The target was the copper chaperone PCu(A)C from Chitinibacter.

Target sequence: MKRGMQLGLALLLASSHVPAASWGDLRIGAPLLQRLAQQPSAGRLLLTLRNQGQLPERLLGVSASWAGNIALQQQVGPQDAPHWQVVNEVLVPAQGQFSSLAPDWRLVLQDIPAADAAALPIRLHFARAGAIELQARVLAQPS

Starting binder: SNANNDEFDPEEFKEEIKEYLPLAEKRAKEAMEKKKKKGDDDEESEEAEEKIKRYKEIARQIRELLKSL

Modelled complex:
């Protein structure tokens, strides 16, 4: 197998906007990239995943040629001493969904280019769907 | 049924972005309620305040993006 059979369209025409995309039963909401006010080279990926299929899916990682480190993090520990823990995957249950806006989740990035690009390429690595390339729209500057 | 359209649709992109707003606003409100229940001098209220700032900033940035579209 030289190339996986890729379904869906990650084809982003030369446009300043990043559309939502579908791959079979997996729907990937338009990804958004947030820069942090205190460290603008650091940021968070806003990502929503819906699994309309009958089998669970797992997000194994996120990569980008421009990022130095991308981590999947879940907040754990007691309420008076919570801490962020790097995890190896995100489960998207069958007929379920995941949102990085959940209070105990974040997808953190480093080394975001200083250039004022409207969108930056990312690659999502799924256990079943494989690697999917998308453009993440860069949000307005932090306040 | 799971009828799905694979074509790029700019209006679908705007609708997807708009759906982030109610979620961010809901999370901010949840954090504000947790802060109230913990009391003013509770150190756990600092974690709730961080969540409030996180979600309010996300909502502000999404509104700015929508204005640019």

Every structure here, like every gain, loss or tie in binding, was computed rather than measured.

## Trial 1: A31 and L65

Mutating the starting binder with A31->M and L65->F was predicted to impair binding. Position 31 had no lasting target contact either way, while phenylalanine lay against the target's R137 and L139, as leucine had. The contacts offered no clear explanation, and the starting design remained the baseline.

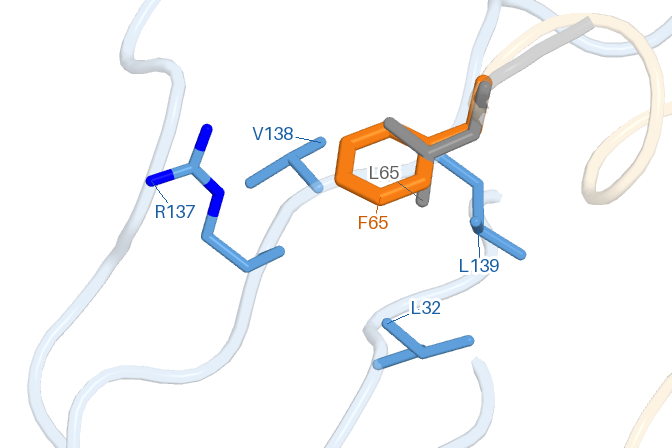
L65->F, with the old side chain in gray, the new in orange, and target residues including R137 and L139 in blue. Dashes in these pictures mark polar contacts in a single prediction; some don't hold up in repeat predictions, and the text doesn't count them.

## Trial 2: N2, L23 and L69

N2->H, L23->V and L69->F were predicted to impair binding severely, leaving no reliable bound structure. The positions near the chain ends had contributed little, but L23, in helix 1, had rested on target L101. Valine may have been too short for that hydrophobic contact.

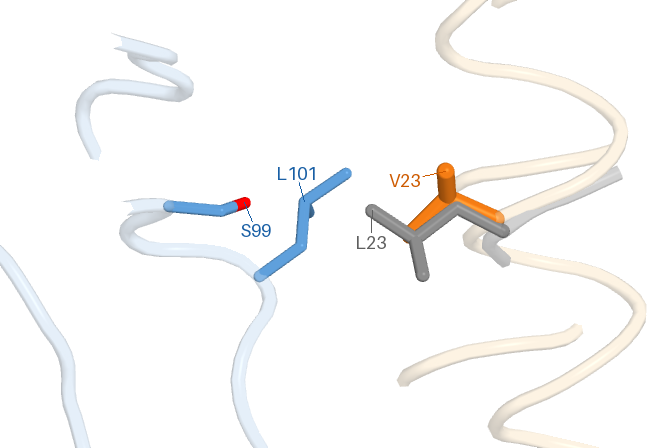
L23->V beside target S99 and L101.

## Trial 3: E44 and E57

In helix 2, E44->M and E57->H greatly impaired predicted binding. Methionine removed a like-charge pairing with target D80 but also lost a hydrogen bond to its backbone. Histidine traded hydrogen bonds with target S143 for contact with P142. The lost bonds may have outweighed any relief from repulsion.

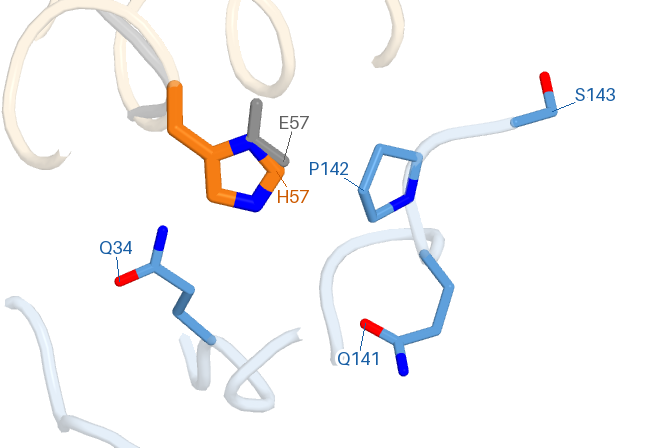
E57->H near target Q141, P142 and S143.

## Trial 4: E16 and K51

With E16->I and K51->R, modelled binding was badly impaired, and the binder could not be placed with confidence. E16 had lain against target G29 and A30, while K51 had hydrogen-bonded to target Q75. Which mutation did the damage was unclear.

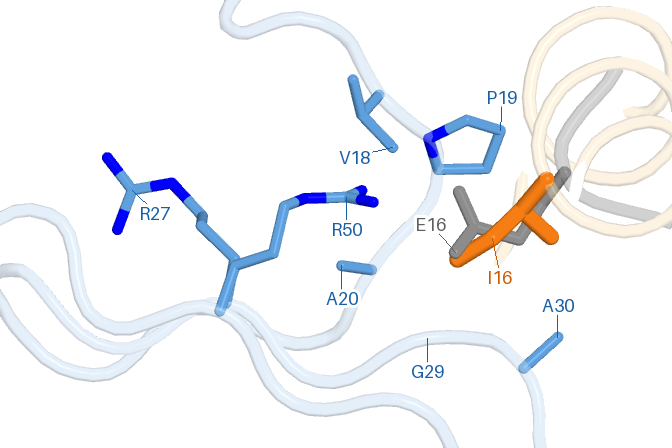
E16->I near target R27, G29 and A30.

## Trial 5: F13 and Y55

The pair F13->M and Y55->H was predicted to impair binding sharply, and no dependable complex emerged. F13 had touched target H17, A30 and R137. Y55 had both covered target L101 and hydrogen-bonded to its backbone, a double role that the smaller histidine perhaps could not fill.

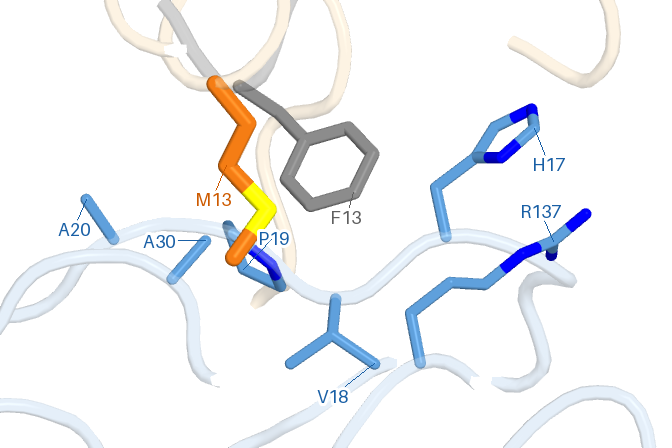
F13->M, overlaid on the baseline's pose, near target H17, A30 and R137.

## Trial 6: F13 and K51

F13->N with K51->V left predicted binding essentially unchanged, so neither was kept. The binder shifted, asparagine hydrogen-bonded to target R137, and valine gave up lysine's contacts with target Q75 and P103. Gain and loss may have cancelled, and neither original side chain appeared indispensable.

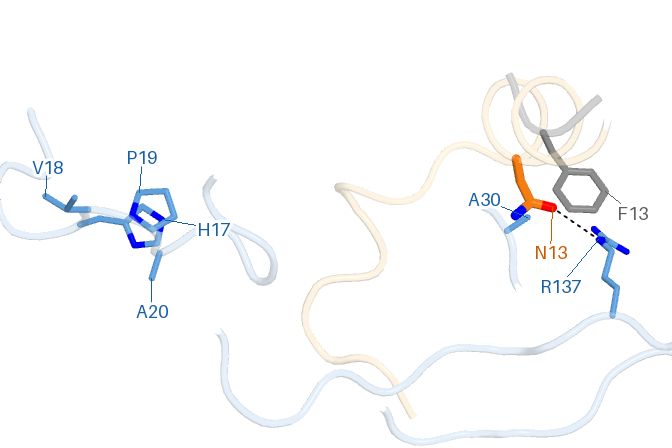
F13->N beside target H17, A30 and R137.

## Trial 7: F8, Y20 and R54

Together, F8->Y, Y20->A and R54->A severely impaired predicted binding, with no trustworthy bound arrangement. Y20 had sat on the target's L32, L46 and L101 and bonded to its backbone at A30, while R54 had bonded to that backbone at S100 and W105. Alanine's methyl group probably could replace neither side chain.

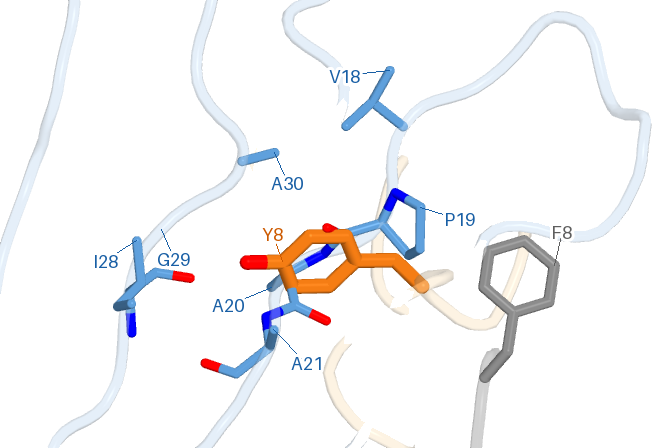
F8->Y, overlaid on the baseline's pose, near target I28, G29 and A30.

## Trial 8: R27 and L65

R27->I and L65->W were predicted to impair binding heavily. Both kept their target partners, P103 for isoleucine and R137 and L139 for tryptophan. Elsewhere, helix 2 lost hydrogen bonds to target D80 and Q75 and contact with L46, perhaps because the bulky ring disturbed its fit.

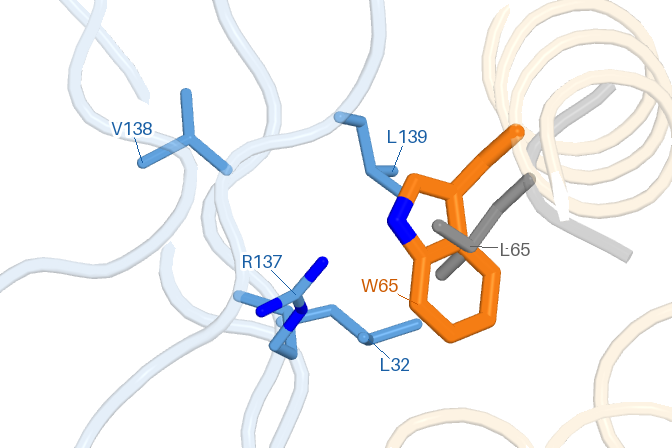
L65->W beside target L32, R137 and L139.

## Trial 9: I58 and L65

Combining I58->Q with L65->W greatly impaired computed binding and left the binder's placement uncertain. I58 had leaned on target L46, a nonpolar surface likely to suit glutamine poorly, although tryptophan may also have contributed.

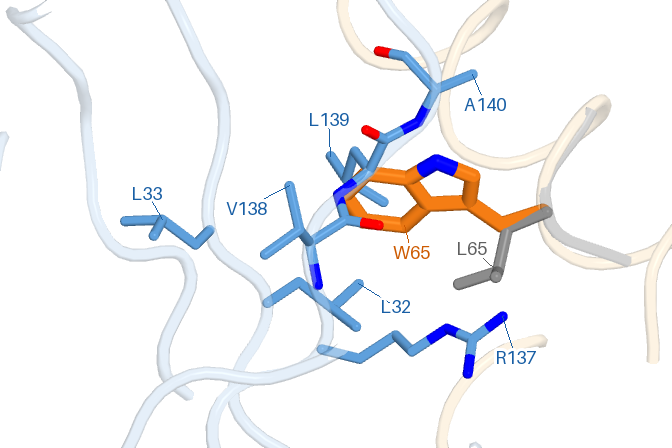
L65->W, overlaid on the baseline's pose, near target L32, R137 and L139.

## Trial 10: D6 and F8

In the N-terminal loop, D6->G and F8->Y were predicted to improve binding. Neither position had held on to the target before. Now G6 made a backbone-to-backbone hydrogen bond with target Q135, while Y8 lay along target I28 through P31 and bonded to the backbone of I28 and G29. Glycine's flexibility and tyrosine's hydroxyl plausibly helped the loop settle. Both mutations entered the baseline.

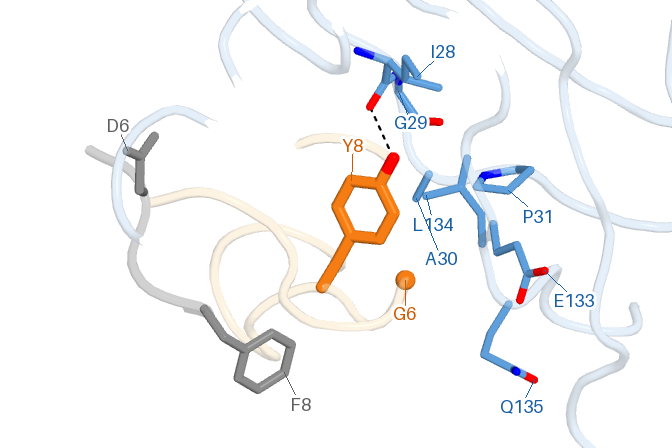
D6->G and F8->Y, with the old binder overlaid on the new pose, near target I28 through P31 and Q135.

## Trial 11: L23, K34 and L65

Against this baseline, L23->T, K34->F and L65->V strongly impaired predicted binding. Threonine still met target L101, and phenylalanine gained contact with target Q79, but valine only grazed target R137 and L139. Shortening position 65 may have loosened that end of helix 2.

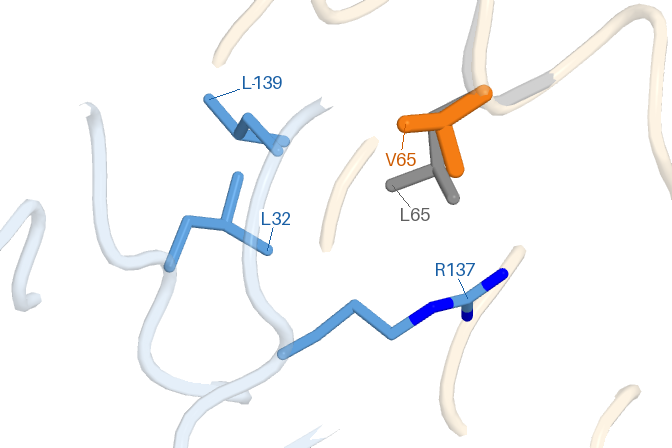
L65->V near target L32, R137 and L139.

## Trial 12: E16, E44 and E57

E16->I, E44->Y and E57->F were predicted to impair binding drastically. The aromatic replacements kept their target neighbours, but isoleucine could not make E16's salt bridge to target R27 or its hydrogen bond to the backbone of target A30. Binder Y8 also lost its hold on target G29 and P31. These losses offered a plausible cause.

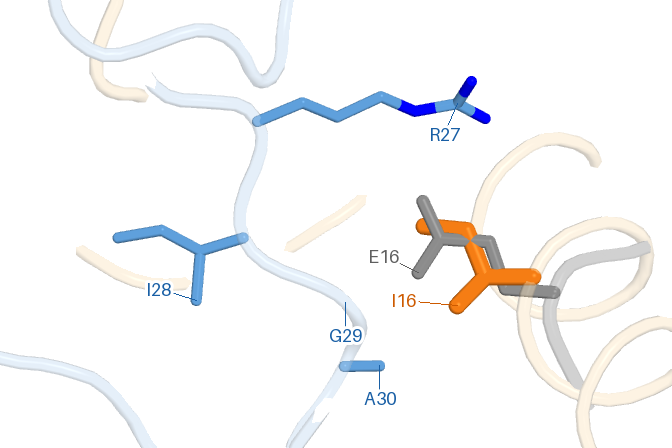
E16->I beside target R27 through A30.

## Trial 13: F13, E43 and Q61

With F13->E, E43->Y and Q61->W, predicted binding improved. Glutamate replaced phenylalanine's packing with a salt bridge to the positively charged target R137, and tyrosine settled against target D80, which E43 had only brushed. Tryptophan gave up glutamine's hydrogen bonds to target Q34 and A140 but spread across Q34, R35, A37 and L139 through P142.

Meanwhile, binder G6 lost its bond to target Q135, and binder Y8 exchanged its bond to target I28 for one to R137. Charge pairing and broader packing may both have helped, though no mutation was tested alone. All three joined the baseline.

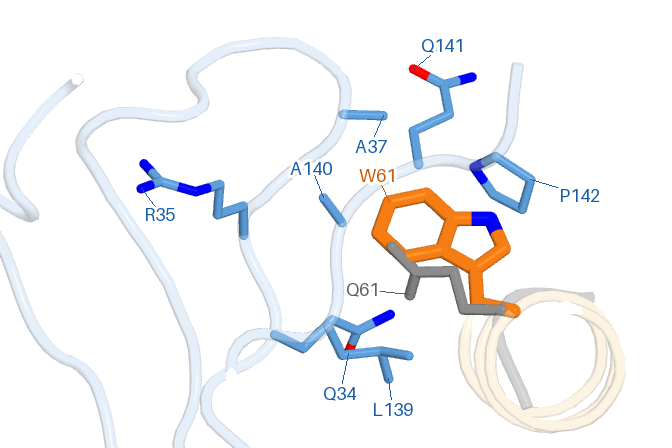
Q61->W among target Q34, R35, A37 and L139 through P142.

## Trial 14: I17 and L65

I17->Y and L65->Y were predicted to impair binding severely. Y17 reached beyond target L32 to A30 and R137, while Y65 hydrogen-bonded to target R137 but left L139. The binder shifted, suggesting that the rings fitted less well than the aliphatic side chains had.

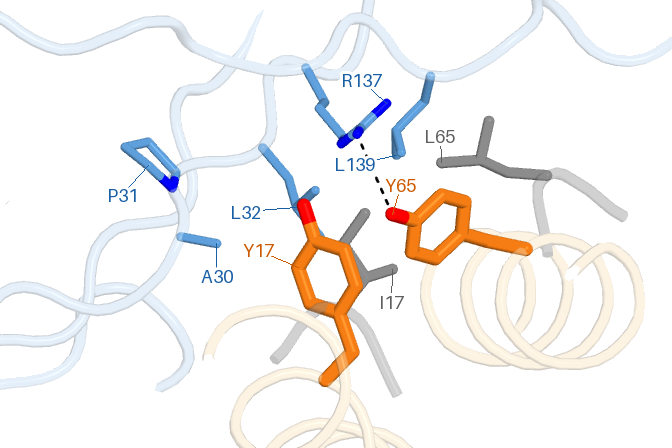
I17->Y and L65->Y near target A30, L32, R137 and L139.

## Trial 15: E7 and E13

After E7->D and E13->L, modelled binding was greatly impaired. Position 7 made only glancing contact in either form. Leucine lost the salt bridge to target R137 and scarcely reached A30, and the binder moved. The missing charge pair seemed the likelier cause.

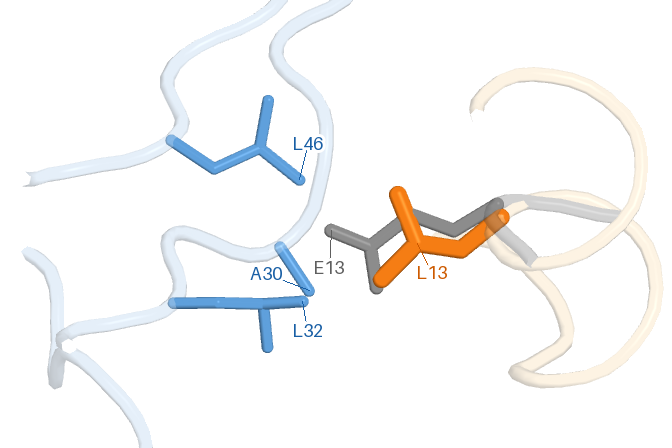
E13->L, with the old binder overlaid on the new pose, near target A30, L32 and L46.

## Trial 16: E7, Y20 and W61

E7->G, Y20->A and W61->L sharply impaired predicted binding. Position 7 had little contact to lose, but alanine gave up Y20's hydrogen bonds to the target backbone at A30 and L46, along with nearly all its packing. Leucine retained only target Q34 and L139. The binder shifted, probably because both aromatic anchors were gone.

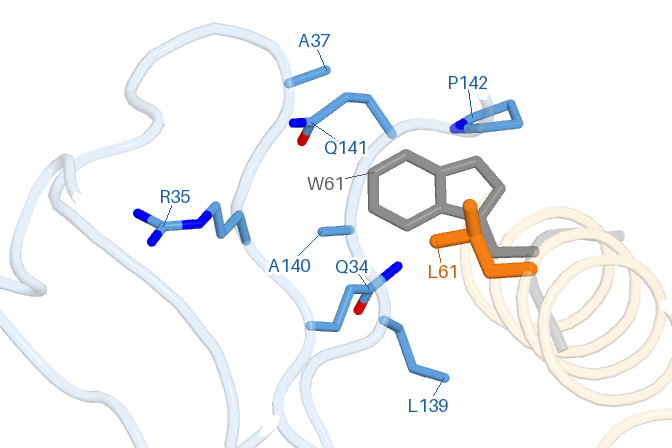
W61->L among target Q34, R35, A37 and L139 through P142.

## Trial 17: E13, W61 and E64

The mutations E13->N, W61->S and E64->K were predicted to impair binding. In a shifted complex, asparagine touched target A30 instead of pairing with R137, and position 64 moved from target P142 to A140. Serine hydrogen-bonded to target Q34 and still met L139, apparently too little to offset the lost ring and salt bridge.

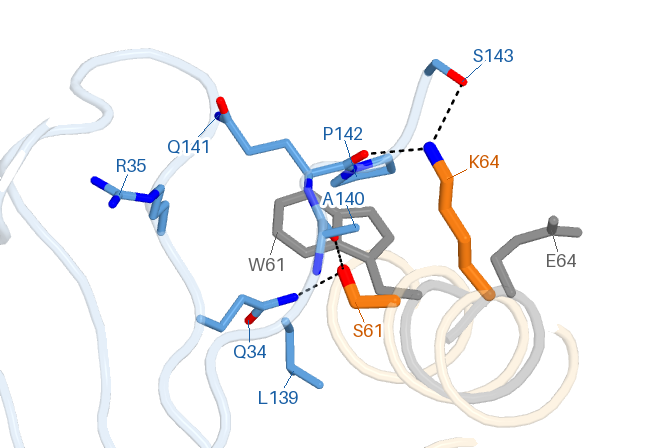
W61->S and E64->K near target Q34, L139, A140 and P142.

## What the predictions favored

The best design came from trial 13 and carried D6->G, F8->Y, F13->E, E43->Y and Q61->W.

Final binder: SNANNGEYDPEEEKEEIKEYLPLAEKRAKEAMEKKKKKGDDDYESEEAEEKIKRYKEIARWIRELLKSL

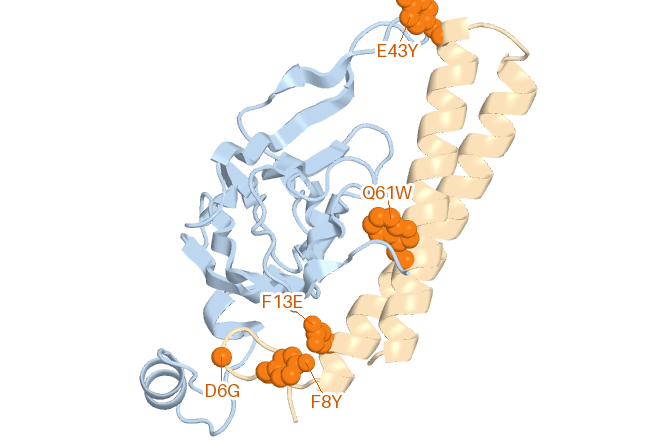
The final complex, with the target in pale blue, the binder in pale orange and the mutated side chains as orange spheres.

Because mutations always came in groups, preferences at single positions remained inferences. The predictions favored covering the target's L32, L46, L101 and L139 with aliphatic side chains at binder positions 17, 23, 58, 62 and 65, alongside tyrosines at 20 and 55 that also bonded to the target backbone. Binder E16 and R54 added further bonds to that backbone.

Around this core, they favored a broad aromatic at 61, an acidic residue at 13 facing target R137, and a flexible loop with glycine at 6 and tyrosine at 8. Tyrosine at 43, against target D80, may also have helped.

They disfavored combinations that shrank Y20 or W61, replaced hydrogen-bonding or salt-bridging glutamates with nonpolar residues, or exchanged L65 for an aromatic ring or the shorter valine.